# Shaping a nanobody against a Spo0E family protein

A phenylalanine stood out at this site as its only loop residue, set among side chains supplied by helices. The target was an aspartyl-phosphate phosphatase Spo0E family protein from Brevibacillus laterosporus, and the binder was a nanobody. Every structure and outcome here reflects a prediction model's reading of the interface, and none was measured in a laboratory.

Target sequence: MTKKVAQGDYTNKSETDKVISSLSEIELLKAFEDIQQKLVELYRLEGSFVNPAVLQLSQQLDEYIVAIQKLKAAR

Starting nanobody: EVQLVESGGGLVQAGGSLGLSCSASGLIFNVLEMGWYRQAPGKQREFVARIIGDSIINYADTVKGRFTISRDNAKNTVYLQMNSLKPEDTAVYYCSSLLSPSYQYWGQGTLVTVSS

Backbone model:
Amino acid sequence: MTKKVAQGDYTNKSETDKVISSLSEIELLKAFEDIQQKLVELYRLEGSFVNPAVLQLSQQLDEYIVAIQKLKAAR
Amino acid sequence: EVQLVESGGGLVQAGGSLGLSCSASGLIFNVLEMGWYRQAPGKQREFVARIIGDSIINYADTVKGRFTISRDNAKNTVYLQMNSLKPEDTAVYYCSSLLSPSYQYWGQGTLVTVSS
């Protein structure tokens, strides 16, 4: 029986697109804010935004930024 | 799209004070960081001040104690209060907004001229 492999919380672009398409506007804004709070905390611990964990969260945040901007522009 | 609009630039005598503001427009209620940079003629753009989240503030050594950054999250606005101005502070001041570490936006700049 294969043991569960520990893994990071990273989401690639394709999986983030699927998550975004399933979310309401309110859920998108909350997810965006949650990721921002994680980035602020990582910055406090690391002193920069250049480490790999920050880069993965930054990529997820970018997809939410684009989605929210498109949603607001379409109104 | 995010747009940054600076205001408050102008001509001021040395020793004087000037307040800059920068309004971010768009649909992102909170940005990760807002900040100020400046560029004097013939020089590289240099960091002045930044505020990350709501409480992490950094200043360049050359302005520490004279400049104060603050932010109004409800208005997506960042301010730079500049006191005890020197001719060396003459520059175009640029607002920056960091939505994420890879998404940085710049305003058009506002000219501050400090006369002796």

Residues are numbered sequentially along each chain, without an antibody numbering scheme. Each round made substitutions in the incumbent, the best nanobody so far, and was judged against it.

## CDR1 and CDR3 at the helical face

Round 1 introduced Val31Leu/Leu32His in CDR1, and computed binding went down. The binder's Val31 had only grazed target Gln36, while its Leu32 had rested against target Phe49. The variant had no reliable pose, so neither substitution could be singled out.

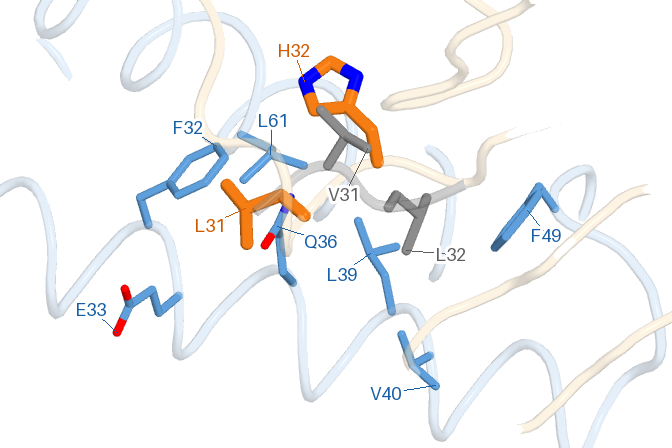
Val31Leu/Leu32His overlaid on the earlier pose near target Gln36 and Phe49, with old side chains gray, new ones orange and target residues blue. These views use one predicted model apiece and draw its polar contacts as dashes; the text follows the consensus of the predictions, so the two can differ.

Leu32Arg/Ser102Asp, in round 2, was predicted to impair binding. No dependable pose emerged. Arginine put a charge where leucine had met target Phe49, and aspartate replaced a CDR3 serine hydrogen-bonded to target Asp62, potentially setting like charges together.

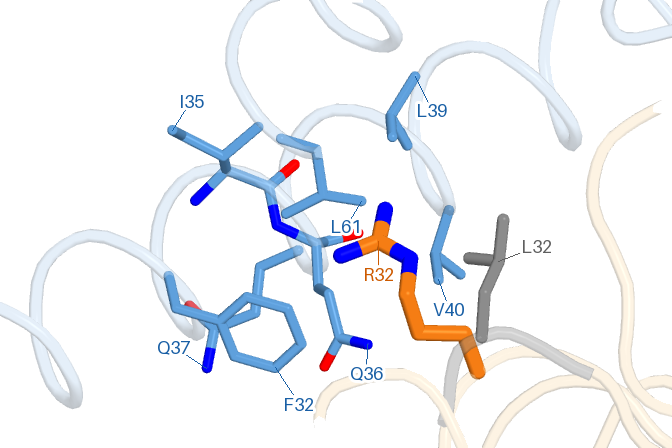
Leu32Arg overlaid on the earlier pose near target Gln36, Leu39 and Val40.

## CDR2 beside target Val40 and Tyr43

With Ile52Leu in round 3, computed binding stayed about level. Leucine kept isoleucine's contact with target Tyr43 and added target Val40, while binder Pro101 reached target Leu39. The extra contacts brought no clear advantage, and isoleucine stayed.

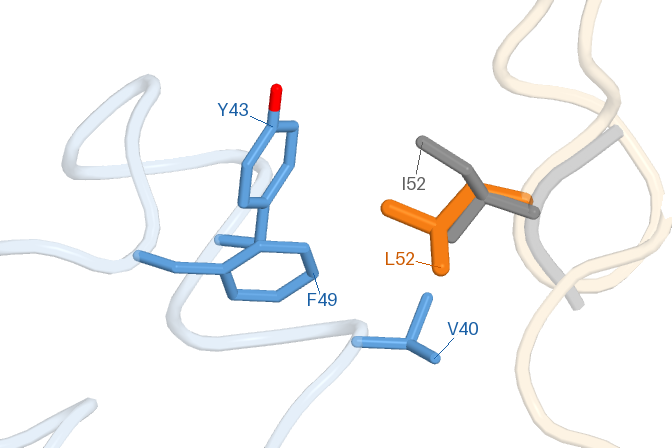
Ile52Leu beside target Val40, Tyr43 and Phe49.

Round 4 tried Gly53Pro, which lowered computed binding. Glycine had just brushed target Val40, and the variant could not be placed with confidence. Proline's ring may have restricted a backbone that needed glycine's freedom.

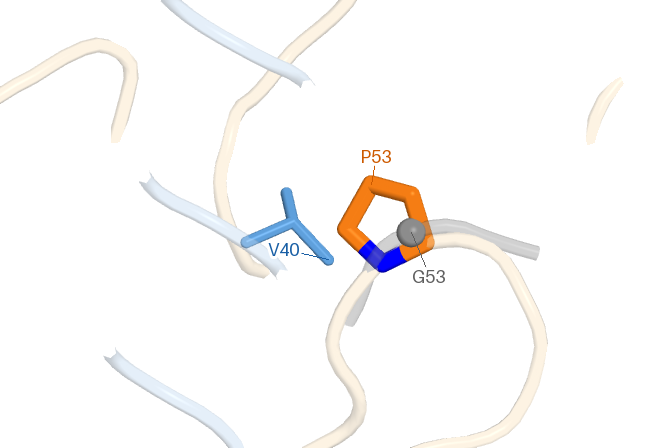
Gly53Pro beside target Val40.

## The loops around target Gln36

Val31Ile was predicted to improve binding in round 5 and became the incumbent. Isoleucine, like valine, hardly met target Gln36. However, binder Asn30 gained packing against target Glu33 and a side-chain hydrogen bond to target Gln36, suggesting that the larger residue helped position its neighbour.

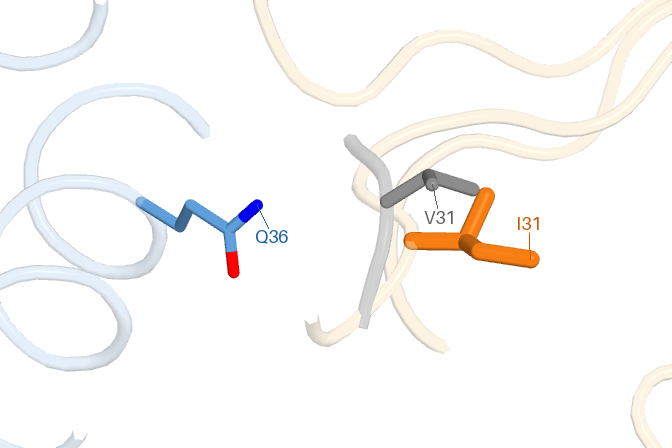
Val31Ile beside target Gln36.

In round 6, Ile28Trp/Pro101His sent computed binding down. In CDR1, tryptophan lay against target Lys72 as isoleucine had. In CDR3, histidine kept proline's contacts with target Phe49 and Ser58 and added hydrogen bonds to that serine. Binder Asn30 lost its side-chain bond to target Gln36, a possible cost that could not be assigned to either substitution.

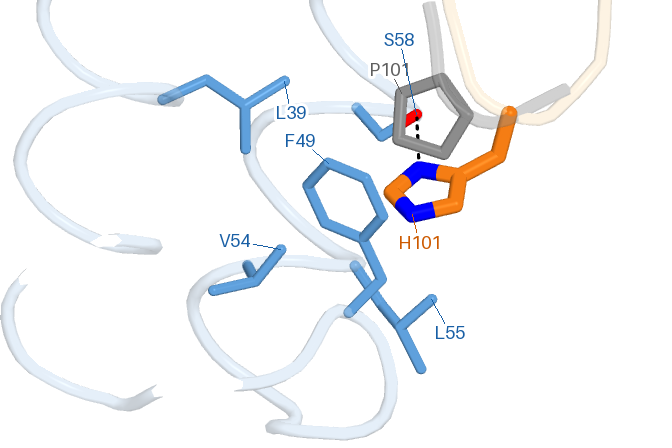
Pro101His near target Leu39, Phe49 and Ser58.

Computed binding fell with Ile31Thr in round 7. Threonine also only skimmed target Gln36, but binder Asn30 lost the contacts gained in round 5, and binder Leu99 lost a backbone hydrogen bond to that glutamine. Despite new packing elsewhere, the smaller, polar residue apparently supported the loops less well.

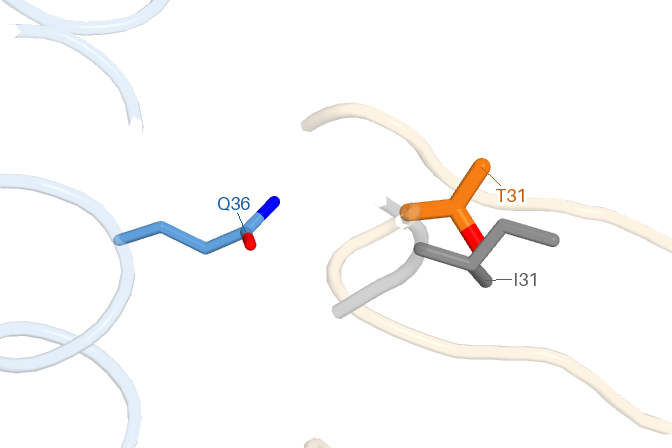
Ile31Thr beside target Gln36.

Round 8 made Leu99Lys in CDR3, and computed binding dropped sharply. Leucine had combined its backbone bond to target Gln36 with packing against target Ile65. The variant lacked a credible pose, perhaps because a charge suited that nonpolar neighbour poorly.

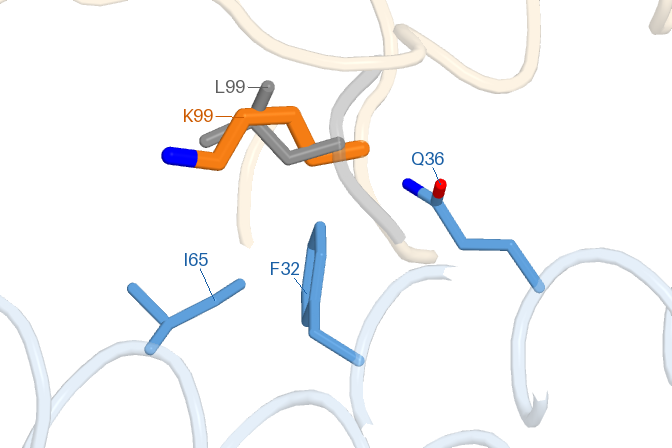
Leu99Lys overlaid on the earlier pose near target Phe32, Gln36 and Ile65.

Asn30Ser raised computed binding in round 9 and was carried forward with Ile31. Serine gave up packing against target Glu33 but kept the backbone and side-chain bonds to target Gln36. Binder Leu32 and Pro101 both gained contact with target Leu39, so the shorter side chain may have allowed a closer fit.

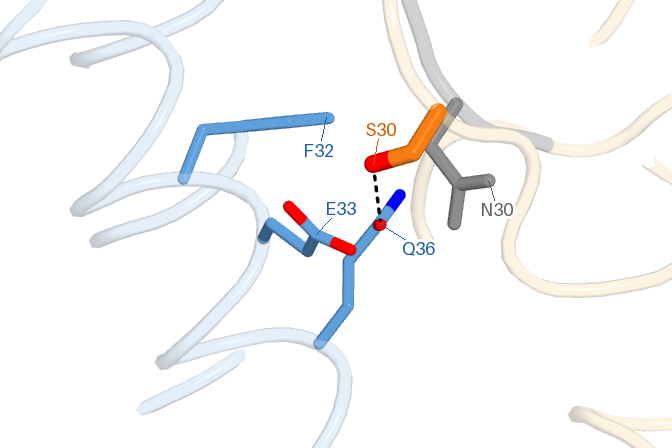
Asn30Ser near target Phe32, Glu33 and Gln36.

## The patch around target Ile65

Round 10 combined Phe29Val/Leu99Met and was predicted to impair binding. The binder's CDR1 phenylalanine had spanned target Leu29, Phe32, Ile65, Ile68 and Gln69, of which valine reached only Phe32 and Ile68. Methionine kept the backbone bond to target Gln36 but lost target Ile65. Thinner hydrophobic coverage was a plausible cause, although each substitution's share was unknown.

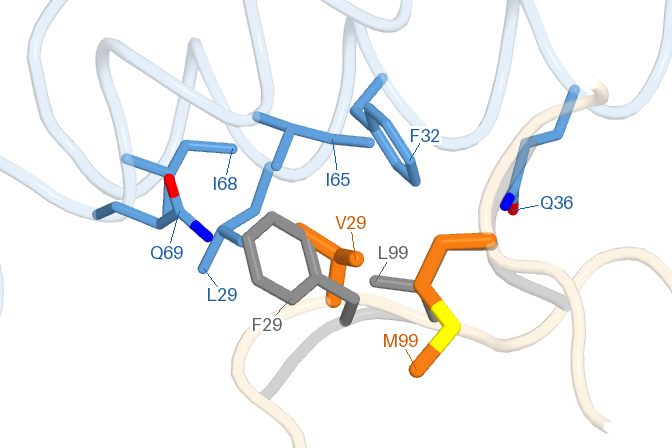
Phe29Val/Leu99Met near target Phe32, Gln36, Ile65 and Ile68.

Tyr103Leu, in CDR3, brought a large fall in computed binding in round 11. Leucine still touched target Ile65 but could not make tyrosine's hydrogen bond to target Gln69. Hydrophobic contact alone seemed insufficient at this partly polar spot.

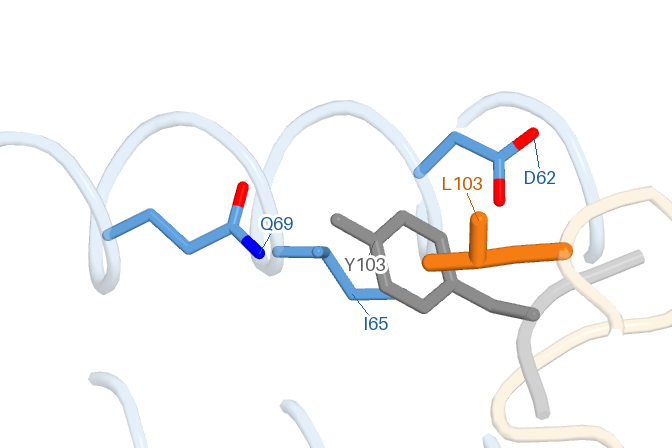
Tyr103Leu near target Asp62, Ile65 and Gln69.

## Target Tyr43, Arg44 and Asp62

In round 12, Ile52Trp was predicted to impair binding severely. Isoleucine had sat against target Tyr43, and tryptophan left no trustworthy pose. Since leucine had been tolerated, the bulky indole probably exceeded the available room.

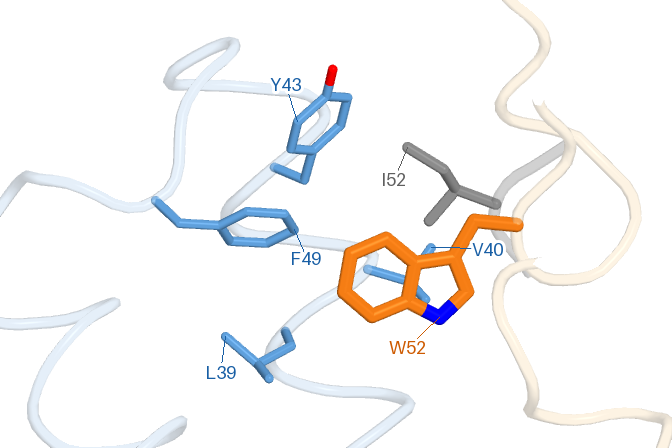
Ile52Trp overlaid on the earlier pose near target Val40, Tyr43 and Phe49.

Computed binding went far down with Ile56Val/Ser100Asn in round 13. In CDR2, isoleucine had packed against target Tyr43 and Arg44. In CDR3, serine had touched target Leu61 and hydrogen-bonded to target Asp62. Without a convincing pose, the shortening of one side chain could not be separated from the enlargement of the other.

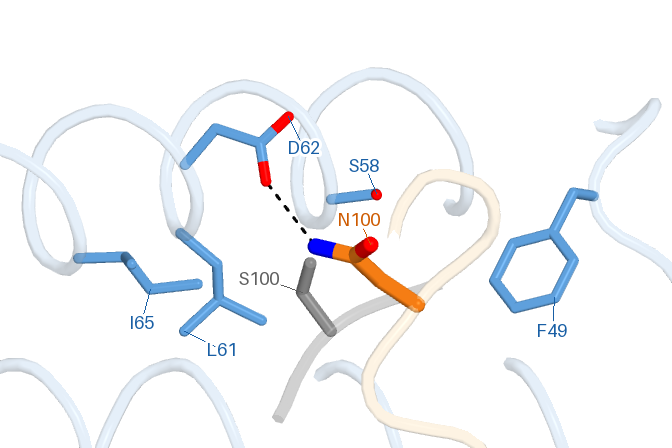
Ser100Asn near target Ser58, Leu61 and Asp62.

Ile56Gln followed in round 14, and computed binding declined steeply. Glutamine made only glancing contact with target Tyr43 and Arg44, and binder Ser30 lost its side-chain bond to target Gln36. Isoleucine's packing, presumably against the aromatic ring and arginine's carbon chain, may have steadied the whole interface.

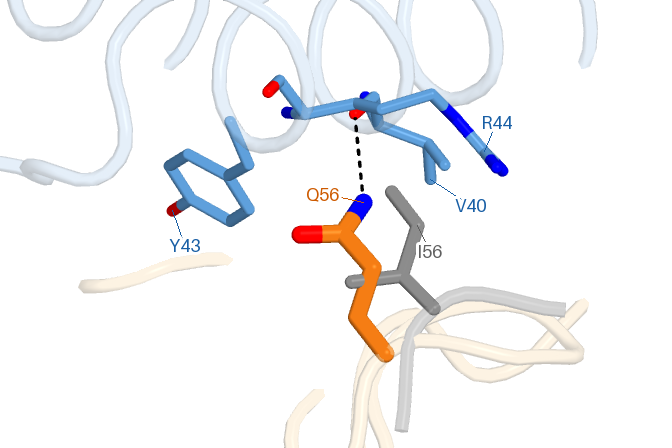
Ile56Gln near target Val40, Tyr43 and Arg44.

## CDR1 against target Gln36 and Leu39

Round 15 tested Leu32Ile, which was predicted to impair binding greatly. Leucine had lain against target Gln36 and Leu39, whereas isoleucine met Leu39 and Val40. Binder Ser30 switched its side-chain bond from target Gln36 to target Glu33. Branching nearer the backbone may have shifted the loop, even with size and hydrophobicity preserved.

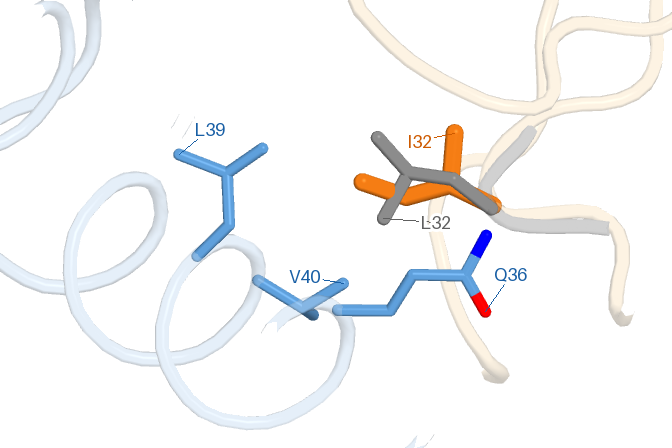
Leu32Ile near target Gln36, Leu39 and Val40.

With Ser30Tyr in round 16, computed binding went down. Tyrosine packed against target Glu33 and Gln36 and kept the backbone bond, but lost serine's side-chain bond to Gln36. Asparagine and serine had both managed that bond, and tyrosine's hydroxyl probably lay too far out.

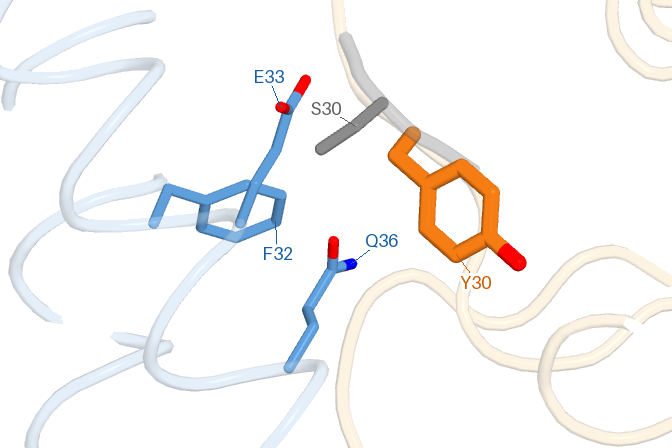
Ser30Tyr near target Phe32, Glu33 and Gln36.

## The region around target Phe49

Met34Arg/Pro101Leu lifted computed binding in round 17, and both entered the incumbent. Binder position 34, in CDR1, had no lasting target contact before or after. Proline had touched target Leu39 and Ser58, while leucine met Phe49 and Ser58 and made a backbone hydrogen bond to the latter, plausibly through the amide hydrogen that proline lacks. Histidine had made a backbone bond too in an unsuccessful pair, so the bond guaranteed nothing, and neither substitution here could claim sole credit.

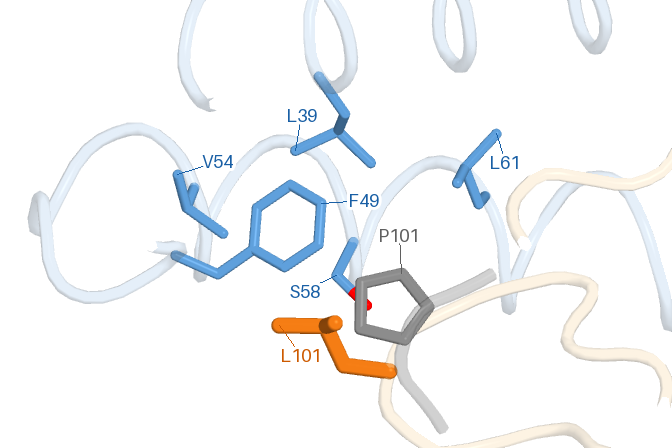
Pro101Leu near target Leu39, Phe49 and Ser58.

Round 18 made Ile56Lys, and computed binding fell heavily. Lysine packed against target Arg44 and hydrogen-bonded to its backbone, but abandoned isoleucine's contact with target Tyr43. Other binder residues reached that tyrosine, while CDR1 lost packing and its side-chain bond at target Gln36. As with glutamine, a polar residue seemed a poor replacement for isoleucine's snug fit.

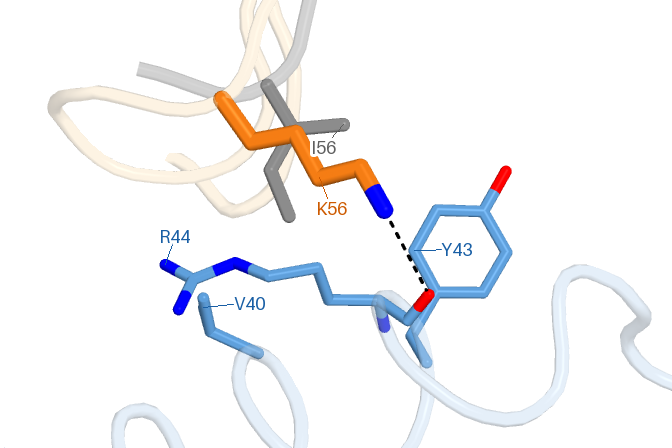
Ile56Lys near target Val40, Tyr43 and Arg44.

## The whole interface

The best design was the incumbent from round 17, carrying Asn30Ser/Val31Ile/Met34Arg/Pro101Leu. Its predicted binding was far better than the starting nanobody's, and its interface was modelled with moderate confidence.

Final nanobody: EVQLVESGGGLVQAGGSLGLSCSASGLIFSILERGWYRQAPGKQREFVARIIGDSIINYADTVKGRFTISRDNAKNTVYLQMNSLKPEDTAVYYCSSLLSLSYQYWGQGTLVTVSS

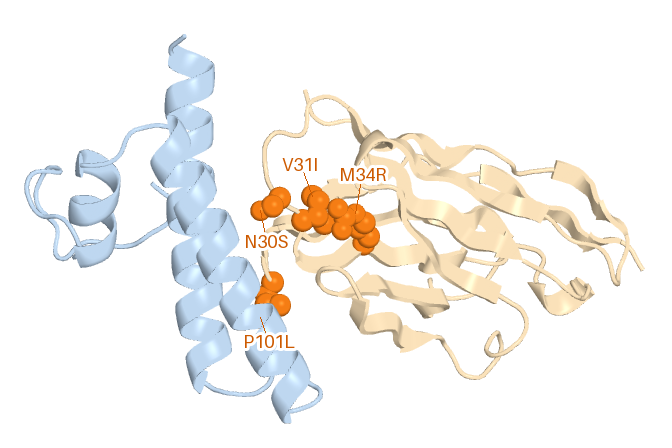
The final complex, with the target pale blue, the binder pale orange and side chains that differ from the start as orange spheres.

The predictions favored an interface organized around target Gln36. A small polar residue at binder position 30, preferably serine, bonded to it, apparently supported by Ile31 and Leu32. Every variant seen to lose that side-chain bond had lower computed binding.

Around this centre, the predictions favored closely fitted hydrophobic residues: binder Phe29 and Leu99 over target Ile65, isoleucine or leucine at position 52 against target Tyr43, and Ile56 against target Tyr43 and Arg44. Binder Tyr103 was preferred to leucine beside target Ile65. Binder Ser100 and Ser102 supplied bonds to target Asp62 and Leu101 met target Phe49, although these positions were changed only in pairs.

The predictions argued against charged or polar replacements at binder positions 56 and 99, large aromatics at 30 and 52, threonine at 31, isoleucine at 32 and proline at 53. They favored keeping the bonds to target Gln36 and the packing around them over collecting new contacts elsewhere.